# Reworking a Minibinder Interface on Adenosylcobinamide Kinase

The target is adenosylcobinamide kinase from Bacillaceae, an enzyme of cobalamin (vitamin B12) synthesis. The binder is a minibinder of 92 residues.

Target sequence: MLVFVTGGVRSGKSAAAEAFVQKLMTNRAVYLATSRVTDHEMQERISLHQQQRNDSNLSWSTLEVPKDLSGIYSSIQETDVILLDCATNWLANELFTKEEKWQSHLKANELFNKMVGVIHQLNERCQHLIIVSNELFEESVLKGPTFTYMKLLGQIHQEIVNQADLAICVEAGISCYYKGDETAWQ

Starting binder sequence: MEVNKYGLLFYARQWFRLLQSESSFEHPEYLEVATEVLRQLIAHGFLKDPEVEELIEEVVKNFKEGNKEGFIKARDRLQERLEKNGIKVFPQ

Modelled complex:
Amino acid sequence: MLVFVTGGVRSGKSAAAEAFVQKLMTNRAVYLATSRVTDHEMQERISLHQQQRNDSNLSWSTLEVPKDLSGIYSSIQETDVILLDCATNWLANELFTKEEKWQSHLKANELFNKMVGVIHQLNERCQHLIIVSNELFEESVLKGPTFTYMKLLGQIHQEIVNQADLAICVEAGISCYYKGDETAWQ
Amino acid sequence: MEVNKYGLLFYARQWFRLLQSESSFEHPEYLEVATEVLRQLIAHGFLKDPEVEELIEEVVKNFKEGNKEGFIKARDRLQERLEKNGIKVFPQ
């Protein structure tokens, strides 16, 4: 099952996504971190996952993969529940490299196809895939966001929702179903 | 073709939310994408409401004329009409 969870910064979207993992996991959960471990918010999530393992026998594995996620396919087991946190940072990492110019090497269509292809492969290789992302209008997505980034992120979100079984928007800790409903996982 | 309805509506929702922002009058690109998405919704048969088409033309006209008050009024009426057509701009 593919689940898409969106929301603003501090909306509770990560907590909602982790609740899906806890309900759906049968063996191992995999936390795919697209932010660096030095990120304070990311470090808190990793610490939470370690505590959950100690308190409730939830098995978490953490992979720090800022970009080029195809390198982790061999690490995935078909019983895994994967939490990709988050597509926003993943796109930023793929798009903004100092060795690649946007116009000369990596066109938006090529990057779109690359990321959608990775999502498809992850979803085929695991039992459940949960993808977290930010809303387009969130200032924290980009410090001085560009229109190109916003449009490409929106197109990636569109394709994730096309493939998803559940699409949820979290606002102020409240989960609202945009596609599917609670019966799909309860 | 109908299978892609949810993704297109999700994409539309985000741009219509940006259009509702306080700064949208300063961002012609928000209106440009919102217009493009509206055409796709109509082309795929997800939106069949002549009043929506008239309202987007009114929004564009007020934007081009620099009429912020008229833009906001037309934009707000457009959002109400889209929601009556089942296009949830804000989750409920």

The structures and binding outcomes described here all come from a structure prediction model; none was measured.

The binder meets the target mainly through its first helix, with help from the second helix and the C-terminal loop. Three regions of the target matter most. The first is a largely nonpolar patch where binder Phe10 lies against target Phe4, Thr6, His157, Val161 and Tyr178. The second is a greasy surface of target Leu136, Phe137, Phe147 and Met150, covered by binder Trp15, Leu18, Tyr30 and Val33. The third is acidic: target Glu135 forms a salt bridge with binder Arg13, and target Glu171 lies nearby, in contact with binder Pro91. Binder Gln14 sits between these regions, touching target Leu136 and hydrogen bonding to target His157.

Each step below changes one or two binder residues in the current lead, which at first is the starting design. A change is kept only if the predicted binding improves.

## Step 1: Gly7Ala

This mutation places a methyl group on Gly7, near the start of helix 1. The predicted verdict on Gly7Ala is strongly reduced binding, so the current lead keeps its glycine. In the lead, the backbone of Gly7 hydrogen bonds to target Asn162. Ala7 loses that bond, although it now touches target Gln158, Val161 and Asn162. The likely lesson is one of size: even a small side chain may be too large where the helix runs this close to the target.

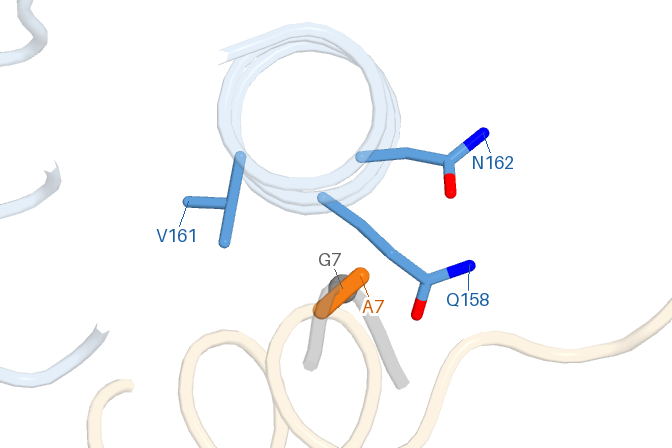
Gly7Ala in close-up, with the old side chain in gray, the new one in orange and target residues Gln158, Val161 and Asn162 in blue. Throughout, dashed lines are the polar contacts of just the one model drawn; the text counts only contacts that most of the models share.

## Step 2: Leu9Arg/Phe10Val

Two neighbors on helix 1 change together: Leu9 becomes a charged arginine, and Phe10 becomes the smaller valine. After Leu9Arg/Phe10Val, the binder is predicted to bind more loosely, and neither mutation is carried forward. Phe10 touches five target residues in the lead, while Val10 keeps only Val161. The backbone hydrogen bonds from positions 9 and 10 to target Tyr178 also disappear, and Arg9 finds no lasting partner. Valine is probably too small to cover the patch that phenylalanine fills, but the pair does not show how much each mutation costs.

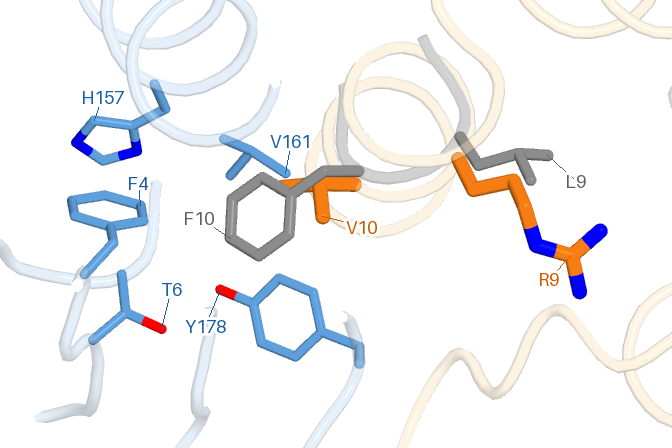
Leu9Arg and Phe10Val beside target residues Phe4, Thr6, His157, Val161 and Tyr178.

## Step 3: Phe10Asp

Here Phe10 changes alone, from a large aromatic residue to a small, negatively charged one. Predicted binding to the target after Phe10Asp is greatly reduced, and the current lead stands. Asp10 still touches target Val161 and Tyr178 and hydrogen bonds to Tyr178, but contact with Phe4, Thr6 and His157 is gone. New contacts form further along the helix, including a hydrogen bond from binder Ser21 to target Glu138, without rescuing the design. A charged group is probably a poor replacement for an aromatic ring on this mostly nonpolar surface.

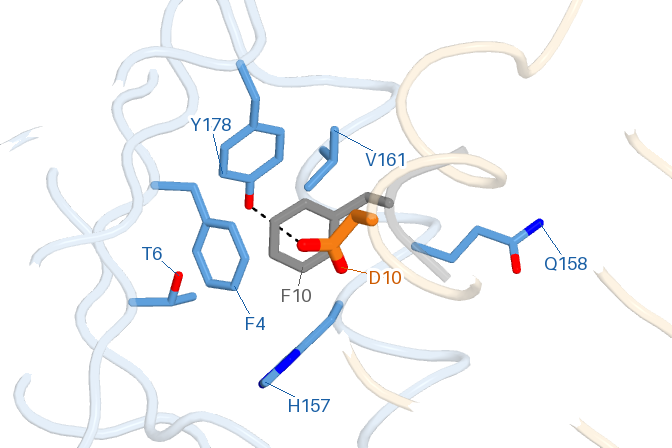
Phe10Asp beside target residues Phe4, Thr6, His157, Gln158, Val161 and Tyr178.

## Step 4: Arg13His/Trp15Ser

This step alters two major contact residues of helix 1, turning Arg13 into histidine and Trp15 into serine. The predicted verdict on Arg13His/Trp15Ser is strongly reduced binding, so both original residues stay. In the lead, Arg13 forms a salt bridge with target Glu135 and rests on Tyr178, while Trp15 covers target Leu136, Phe147, Met150 and Lys151. The model cannot place either new side chain with confidence. Serine offers far less nonpolar surface than tryptophan, which may contribute, but the two effects cannot be separated.

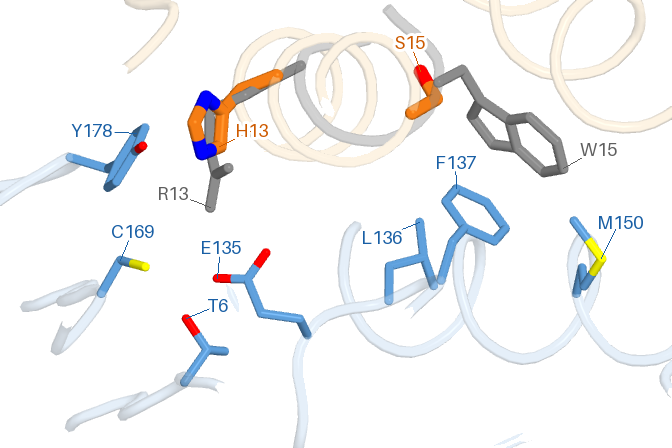
Arg13His and Trp15Ser beside target residues Thr6, Glu135, Leu136, Phe137, Met150, Cys169 and Tyr178.

## Step 5: Leu8Asn/Arg13Met

Leu8, at the edge of the interface, becomes polar asparagine, while Arg13 becomes uncharged methionine. After Leu8Asn/Arg13Met, the binder is expected to bind more loosely, and the current lead is unchanged. Leu8 makes only marginal contact with target Gln158 and Asn162, and Asn8 gains a hydrogen bond to Gln158. Met13, by contrast, keeps no stable contact with the target. Methionine carries no charge to pair with target Glu135, a plausible reason for the loss, although the mutations were not tested apart.

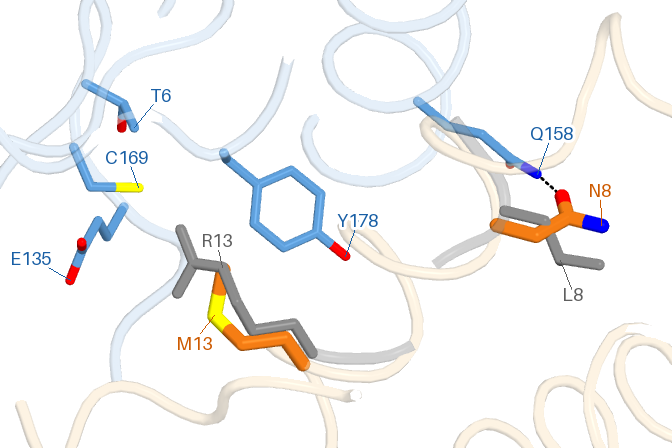
Leu8Asn and Arg13Met beside target residues Thr6, Glu135, Gln158, Cys169 and Tyr178.

## Step 6: Tyr11Gln

Tyr11, on helix 1, gives up its aromatic ring for a polar amide. Predicted binding to the target after Tyr11Gln is, tentatively, unchanged, and the lead retains tyrosine. Tyr11 rests against target Gly154, Gln155 and Gln158. Gln11 loses contact with Gln155 but adds a hydrogen bond to Gln158. Since the surroundings are partly polar, an amide may serve about as well as a ring here.

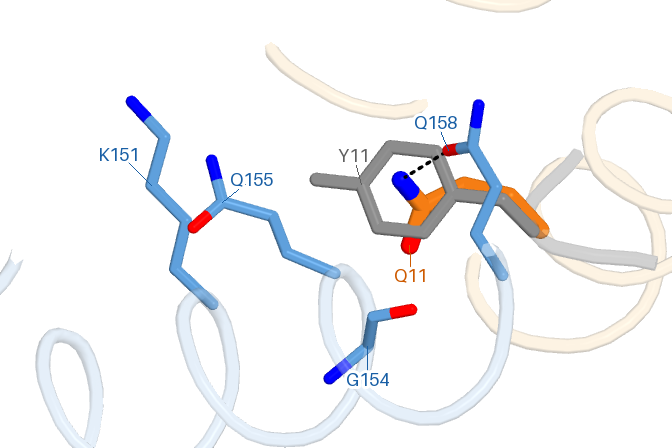
Tyr11Gln beside target residues Lys151, Gly154, Gln155 and Gln158.

## Step 7: Gln14Glu

On helix 1, Gln14 is replaced by glutamate, which is similar in size but negatively charged. The predicted verdict on Gln14Glu is improved binding, and the mutation is carried forward into a new current lead. Gln14 touches target Leu136 and hydrogen bonds to His157. Glu14 keeps both interactions, rests more fully on His157 and adds a hydrogen bond to the backbone of Leu136. The negative charge may suit the histidine, especially if that ring is protonated.

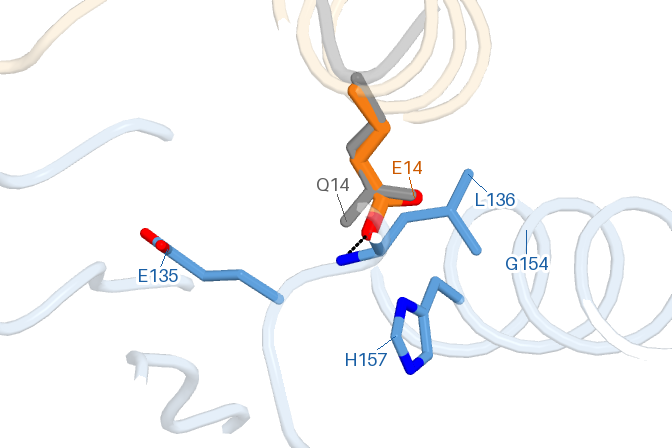
Gln14Glu beside target residues Glu135, Leu136, Gly154 and His157.

## Step 8: Glu14Asp/Arg17Ser

The new Glu14 is shortened to aspartate, and Arg17, about one turn further along helix 1, becomes serine. After Glu14Asp/Arg17Ser, the binder is predicted to bind much more loosely, so the lead keeps Glu14 and Arg17. Asp14 retains its hydrogen bond to target His157 but loses the one to the Leu136 backbone. In the current lead, Arg17 forms salt bridges with target Glu135 and Glu171; Ser17 makes no stable contact. Losing a positive charge beside two acidic residues is a likely contributor, though the shorter acid may also matter.

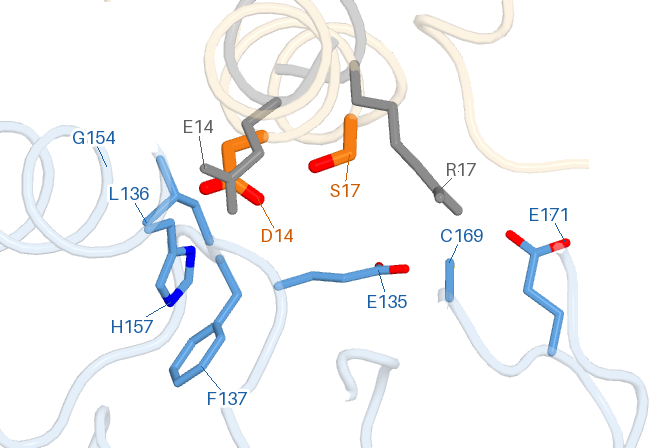
Glu14Asp and Arg17Ser beside target residues Glu135, Leu136, Phe137, Gly154, His157, Cys169 and Glu171.

## Step 9: Trp15Tyr/Arg17Trp

This pair puts a smaller aromatic ring at position 15 and a large, uncharged one at position 17. Predicted binding to the target after Trp15Tyr/Arg17Trp is greatly reduced, and neither mutation is kept. The lead's Trp15 covers target Leu136, Phe147, Met150 and Lys151, while Arg17 pairs with Glu135 and Glu171. Neither replacement is placed confidently, so the contacts give no detailed explanation. Tryptophan at position 17 cannot supply arginine's positive charge, which may be part of the cost.

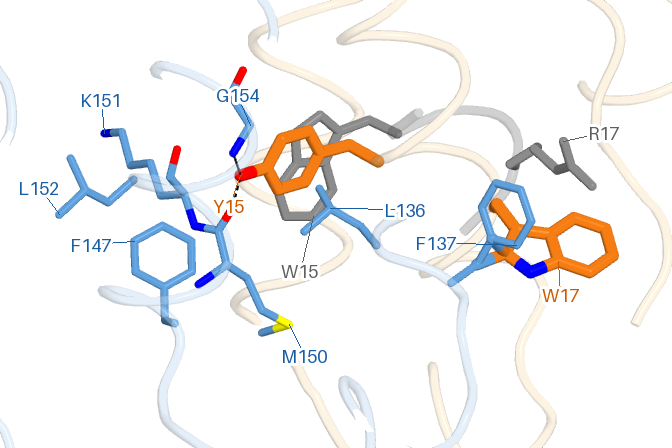
Trp15Tyr and Arg17Trp beside target residues Leu136, Phe137, Phe147, Met150, Lys151, Leu152 and Gly154.

## Step 10: Glu14Asp/Lys88Arg

Glu14Asp returns, now paired with Lys88Arg in the C-terminal loop. The predicted verdict on Glu14Asp/Lys88Arg is reduced binding, and the current lead remains in place. Asp14 still touches target Leu136 but loses both of glutamate's hydrogen bonds and its contact with His157. Arg88 gains a hydrogen bond to the backbone of target Tyr177, where Lys88 had only grazed Tyr178. Aspartate's shorter side chain may not reach as well, but the pair does not isolate its effect.

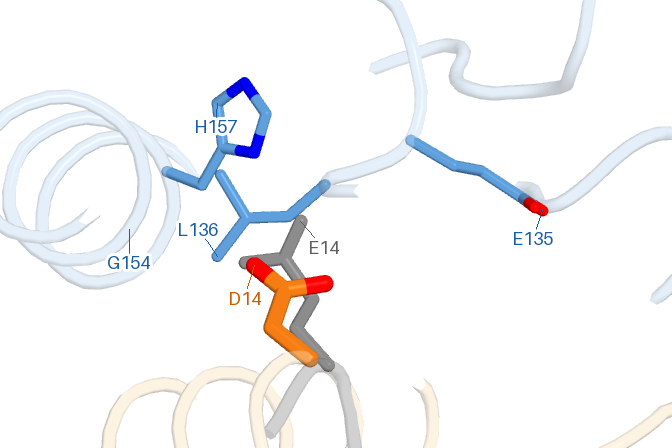
Glu14Asp, one of this step's two mutations, beside target residues Glu135, Leu136, Gly154 and His157.

## Step 11: Ser21Leu

Ser21, in the loop after helix 1, becomes a larger, nonpolar leucine. After Ser21Leu, the binder is predicted to bind about as before, and the lead keeps serine. Neither residue holds a stable contact with the target, which fits the small effect. The one recorded change is elsewhere: binder Pro91 loses its contact with target Cys169.

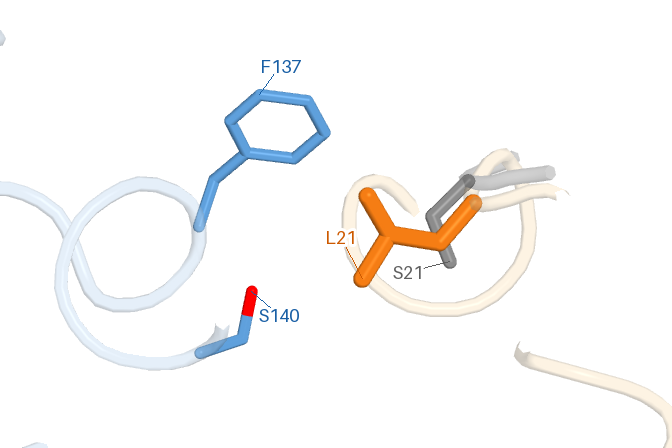
Ser21Leu beside target residues Phe137 and Ser140.

## Step 12: Glu29Phe

On helix 2, the charged Glu29 becomes an aromatic phenylalanine. Predicted binding to the target after Glu29Phe is, tentatively, unchanged, so the lead retains Glu29. Both residues rest on target Phe147. With Phe29 present, binder Trp15 and Val33 lose their contacts with Phe147, while binder Glu36 gains a salt bridge with target Lys151. These gains and losses may roughly cancel.

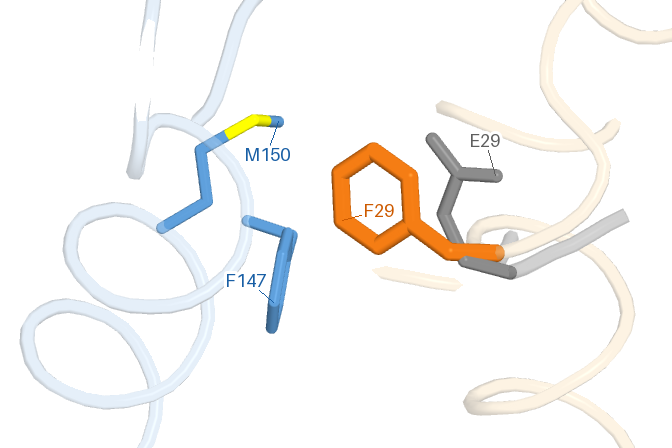
Glu29Phe beside target residues Phe147 and Met150.

## Step 13: Leu18Met

Leu18, near the end of helix 1, is exchanged for methionine, another nonpolar residue of similar size. The predicted verdict on Leu18Met is unchanged binding, and leucine stays in the lead. Both side chains touch target Leu136, Phe137 and Met150, and binder Tyr30 also picks up contact with Phe147. The close match in size and polarity probably explains the small effect.

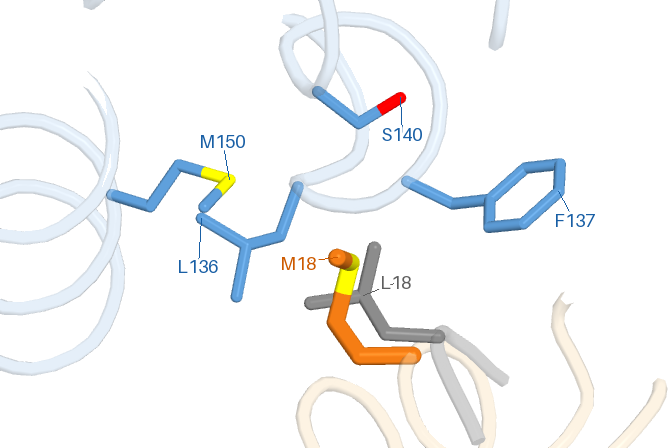
Leu18Met beside target residues Leu136, Phe137, Ser140 and Met150.

## Step 14: Leu18Asn/Glu29Asp

Leu18 now becomes polar asparagine, while Glu29 on helix 2 is shortened to aspartate. After Leu18Asn/Glu29Asp, the binder is expected to bind much more loosely, and both mutations are dropped. Asn18 touches only target Phe137, losing Leu136 and Met150, whereas Asp29 still rests on Phe147. Binder Glu14 also loses its hydrogen bond to the Leu136 backbone, and Tyr30 its contact with Met150. A polar amide probably suits this greasy surface poorly, though the paired change leaves the blame shared.

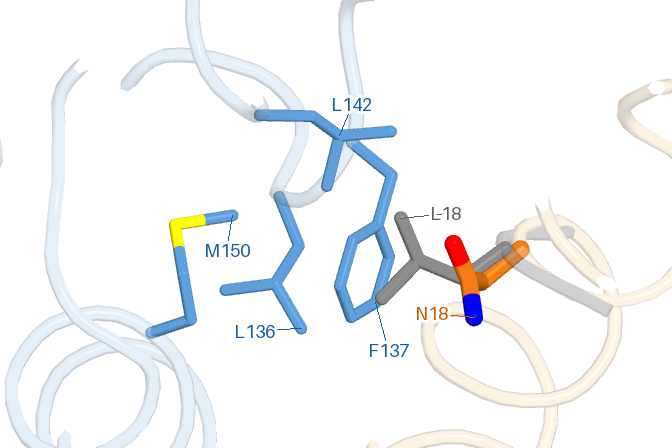
Leu18Asn, one of this step's two mutations, beside target residues Leu136, Phe137, Leu142 and Met150.

## Step 15: Phe10Arg

Position 10 is tested again, this time with a long, positively charged arginine. Predicted binding to the target after Phe10Arg is greatly reduced, and the lead keeps phenylalanine. Phe10 touches target Phe4, Thr6, His157, Val161 and Tyr178, but the model finds no reliable position for Arg10. Arginine is not small, so size alone is an unlikely explanation; its charge probably fits this mostly nonpolar patch badly.

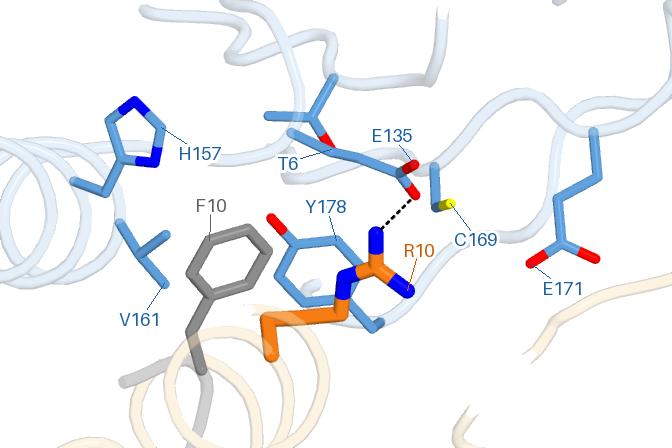
Phe10Arg beside target residues Thr6, Glu135, His157, Val161, Cys169, Glu171 and Tyr178.

## Step 16: Gly7Ser/Tyr30Met

Gly7 on helix 1 becomes serine, and Tyr30 on helix 2 becomes methionine. The predicted verdict on Gly7Ser/Tyr30Met is strongly reduced binding, so the current lead is untouched. Ser7 touches target Gln158, Val161 and Asn162 but lacks glycine's backbone hydrogen bond to Asn162, the same exchange seen with alanine. Met30 loses Tyr30's contact with Met150 and only skims Leu142 and Phe147. Added bulk at position 7 may again be a problem, but the share due to Tyr30Met is unknown.

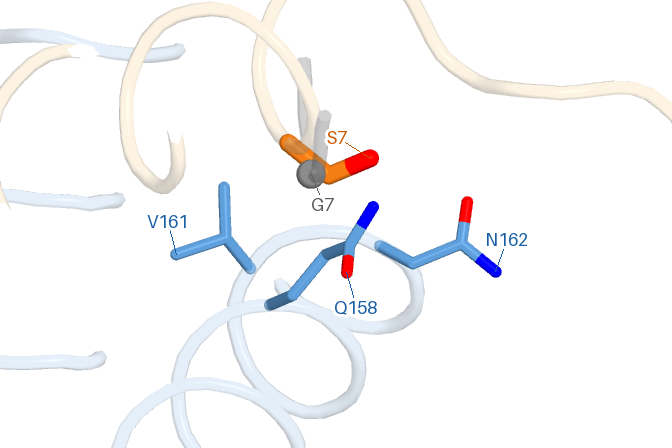
Gly7Ser, one of this step's two mutations, beside target residues Gln158, Val161 and Asn162.

## Step 17: Arg17Lys

Arg17 is replaced by lysine, which keeps the positive charge on a different side chain. After Arg17Lys, the binder is predicted to bind about as before, and the lead retains arginine. Lys17 preserves the salt bridges with target Glu135 and Glu171 and also touches Phe137. The shared charge is the likely reason that the two residues are interchangeable here.

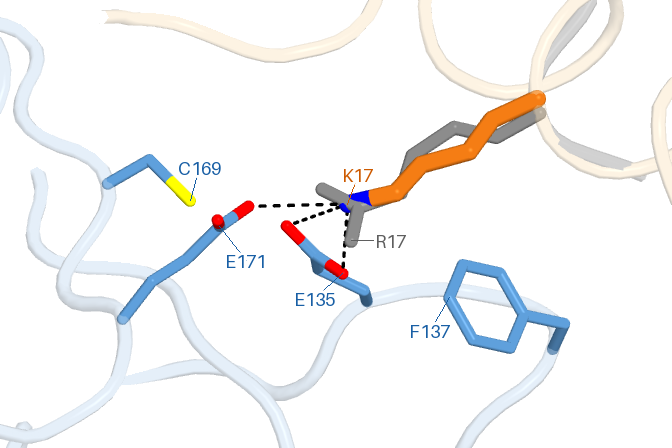
Arg17Lys beside target residues Glu135, Phe137, Cys169 and Glu171.

## Step 18: Met1Ser/Leu18Val

This step changes Met1, at the start of the chain, to serine and trims Leu18 to valine. Predicted binding to the target after Met1Ser/Leu18Val is improved, and both mutations enter the current lead. Position 1 has no stable target contact before or after. Val18 still touches target Leu136 and Met150 but gives up Phe137, which binder Ser21 now contacts, while Tyr30 gains Phe147. Glu14 loses its hydrogen bond to the Leu136 backbone. Valine remains nonpolar, as this surface seems to prefer, but the contacts do not settle why the pair improves on the lead or which mutation matters.

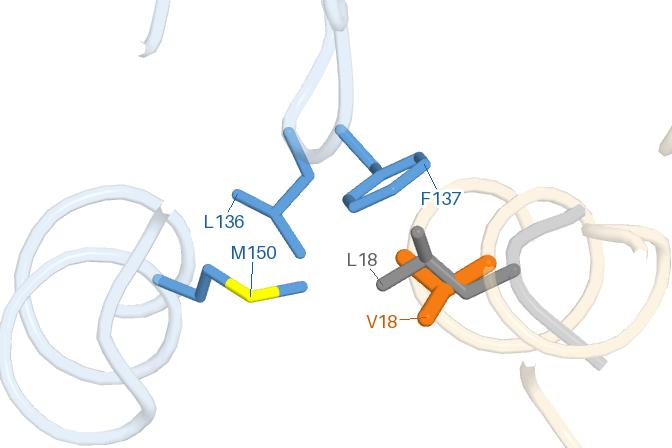
Leu18Val, one of this step's two mutations, beside target residues Leu136, Phe137 and Met150.

## The final design

The best design overall is the one left after this step. It carries Met1Ser, Gln14Glu and Leu18Val, and its predicted binding is far better than that of the starting design.

Final binder sequence: SEVNKYGLLFYAREWFRVLQSESSFEHPEYLEVATEVLRQLIAHGFLKDPEVEELIEEVVKNFKEGNKEGFIKARDRLQERLEKNGIKVFPQ

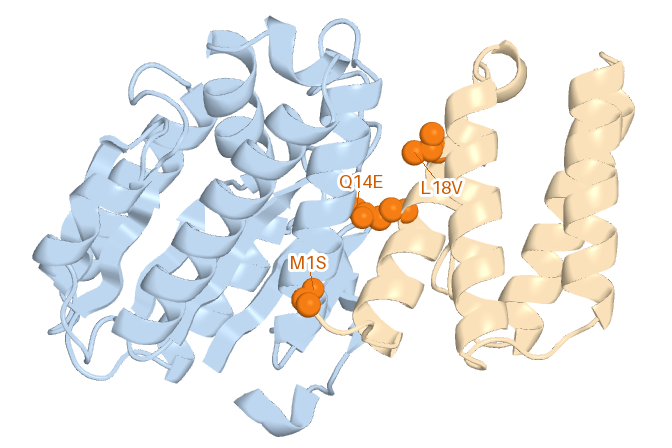
The whole final complex, with the target in pale blue, the binder in pale orange and the side chains that differ from the start shown as orange spheres.

## What this target wants from a binder

The predictions favor a first helix that carries most of the interface. At position 10 they favor phenylalanine against target Phe4, Thr6, His157, Val161 and Tyr178. Aspartate and arginine each score far worse there alone in the model, and valine does worse in a pair. At position 7 they favor glycine: alanine is costly alone, and serine fares badly alongside another mutation.

Next to target Glu135 and Glu171, the advice is to keep a positive charge at position 17, where arginine and lysine perform alike. Arginine at position 13 also appears valuable, but its replacements were tested only in pairs. Glutamate is favored at position 14, beside His157 and Leu136; it outperforms glutamine, while aspartate appears only in weaker pairs.

Over target Leu136, Phe147 and Met150, the predictions favor tryptophan at position 15, with the caution that both replacements came with a second mutation. Position 18 calls for a nonpolar side chain: leucine and methionine are equivalent, valine belongs to an improved pair, and asparagine to a much weaker one. Positions 11, 21 and 29 tolerate the single changes tried, so they offer room to vary. The main things to avoid are charge at position 10, bulk at position 7 and, with less certainty because it was seen only in pairs, loss of positive charge at position 17.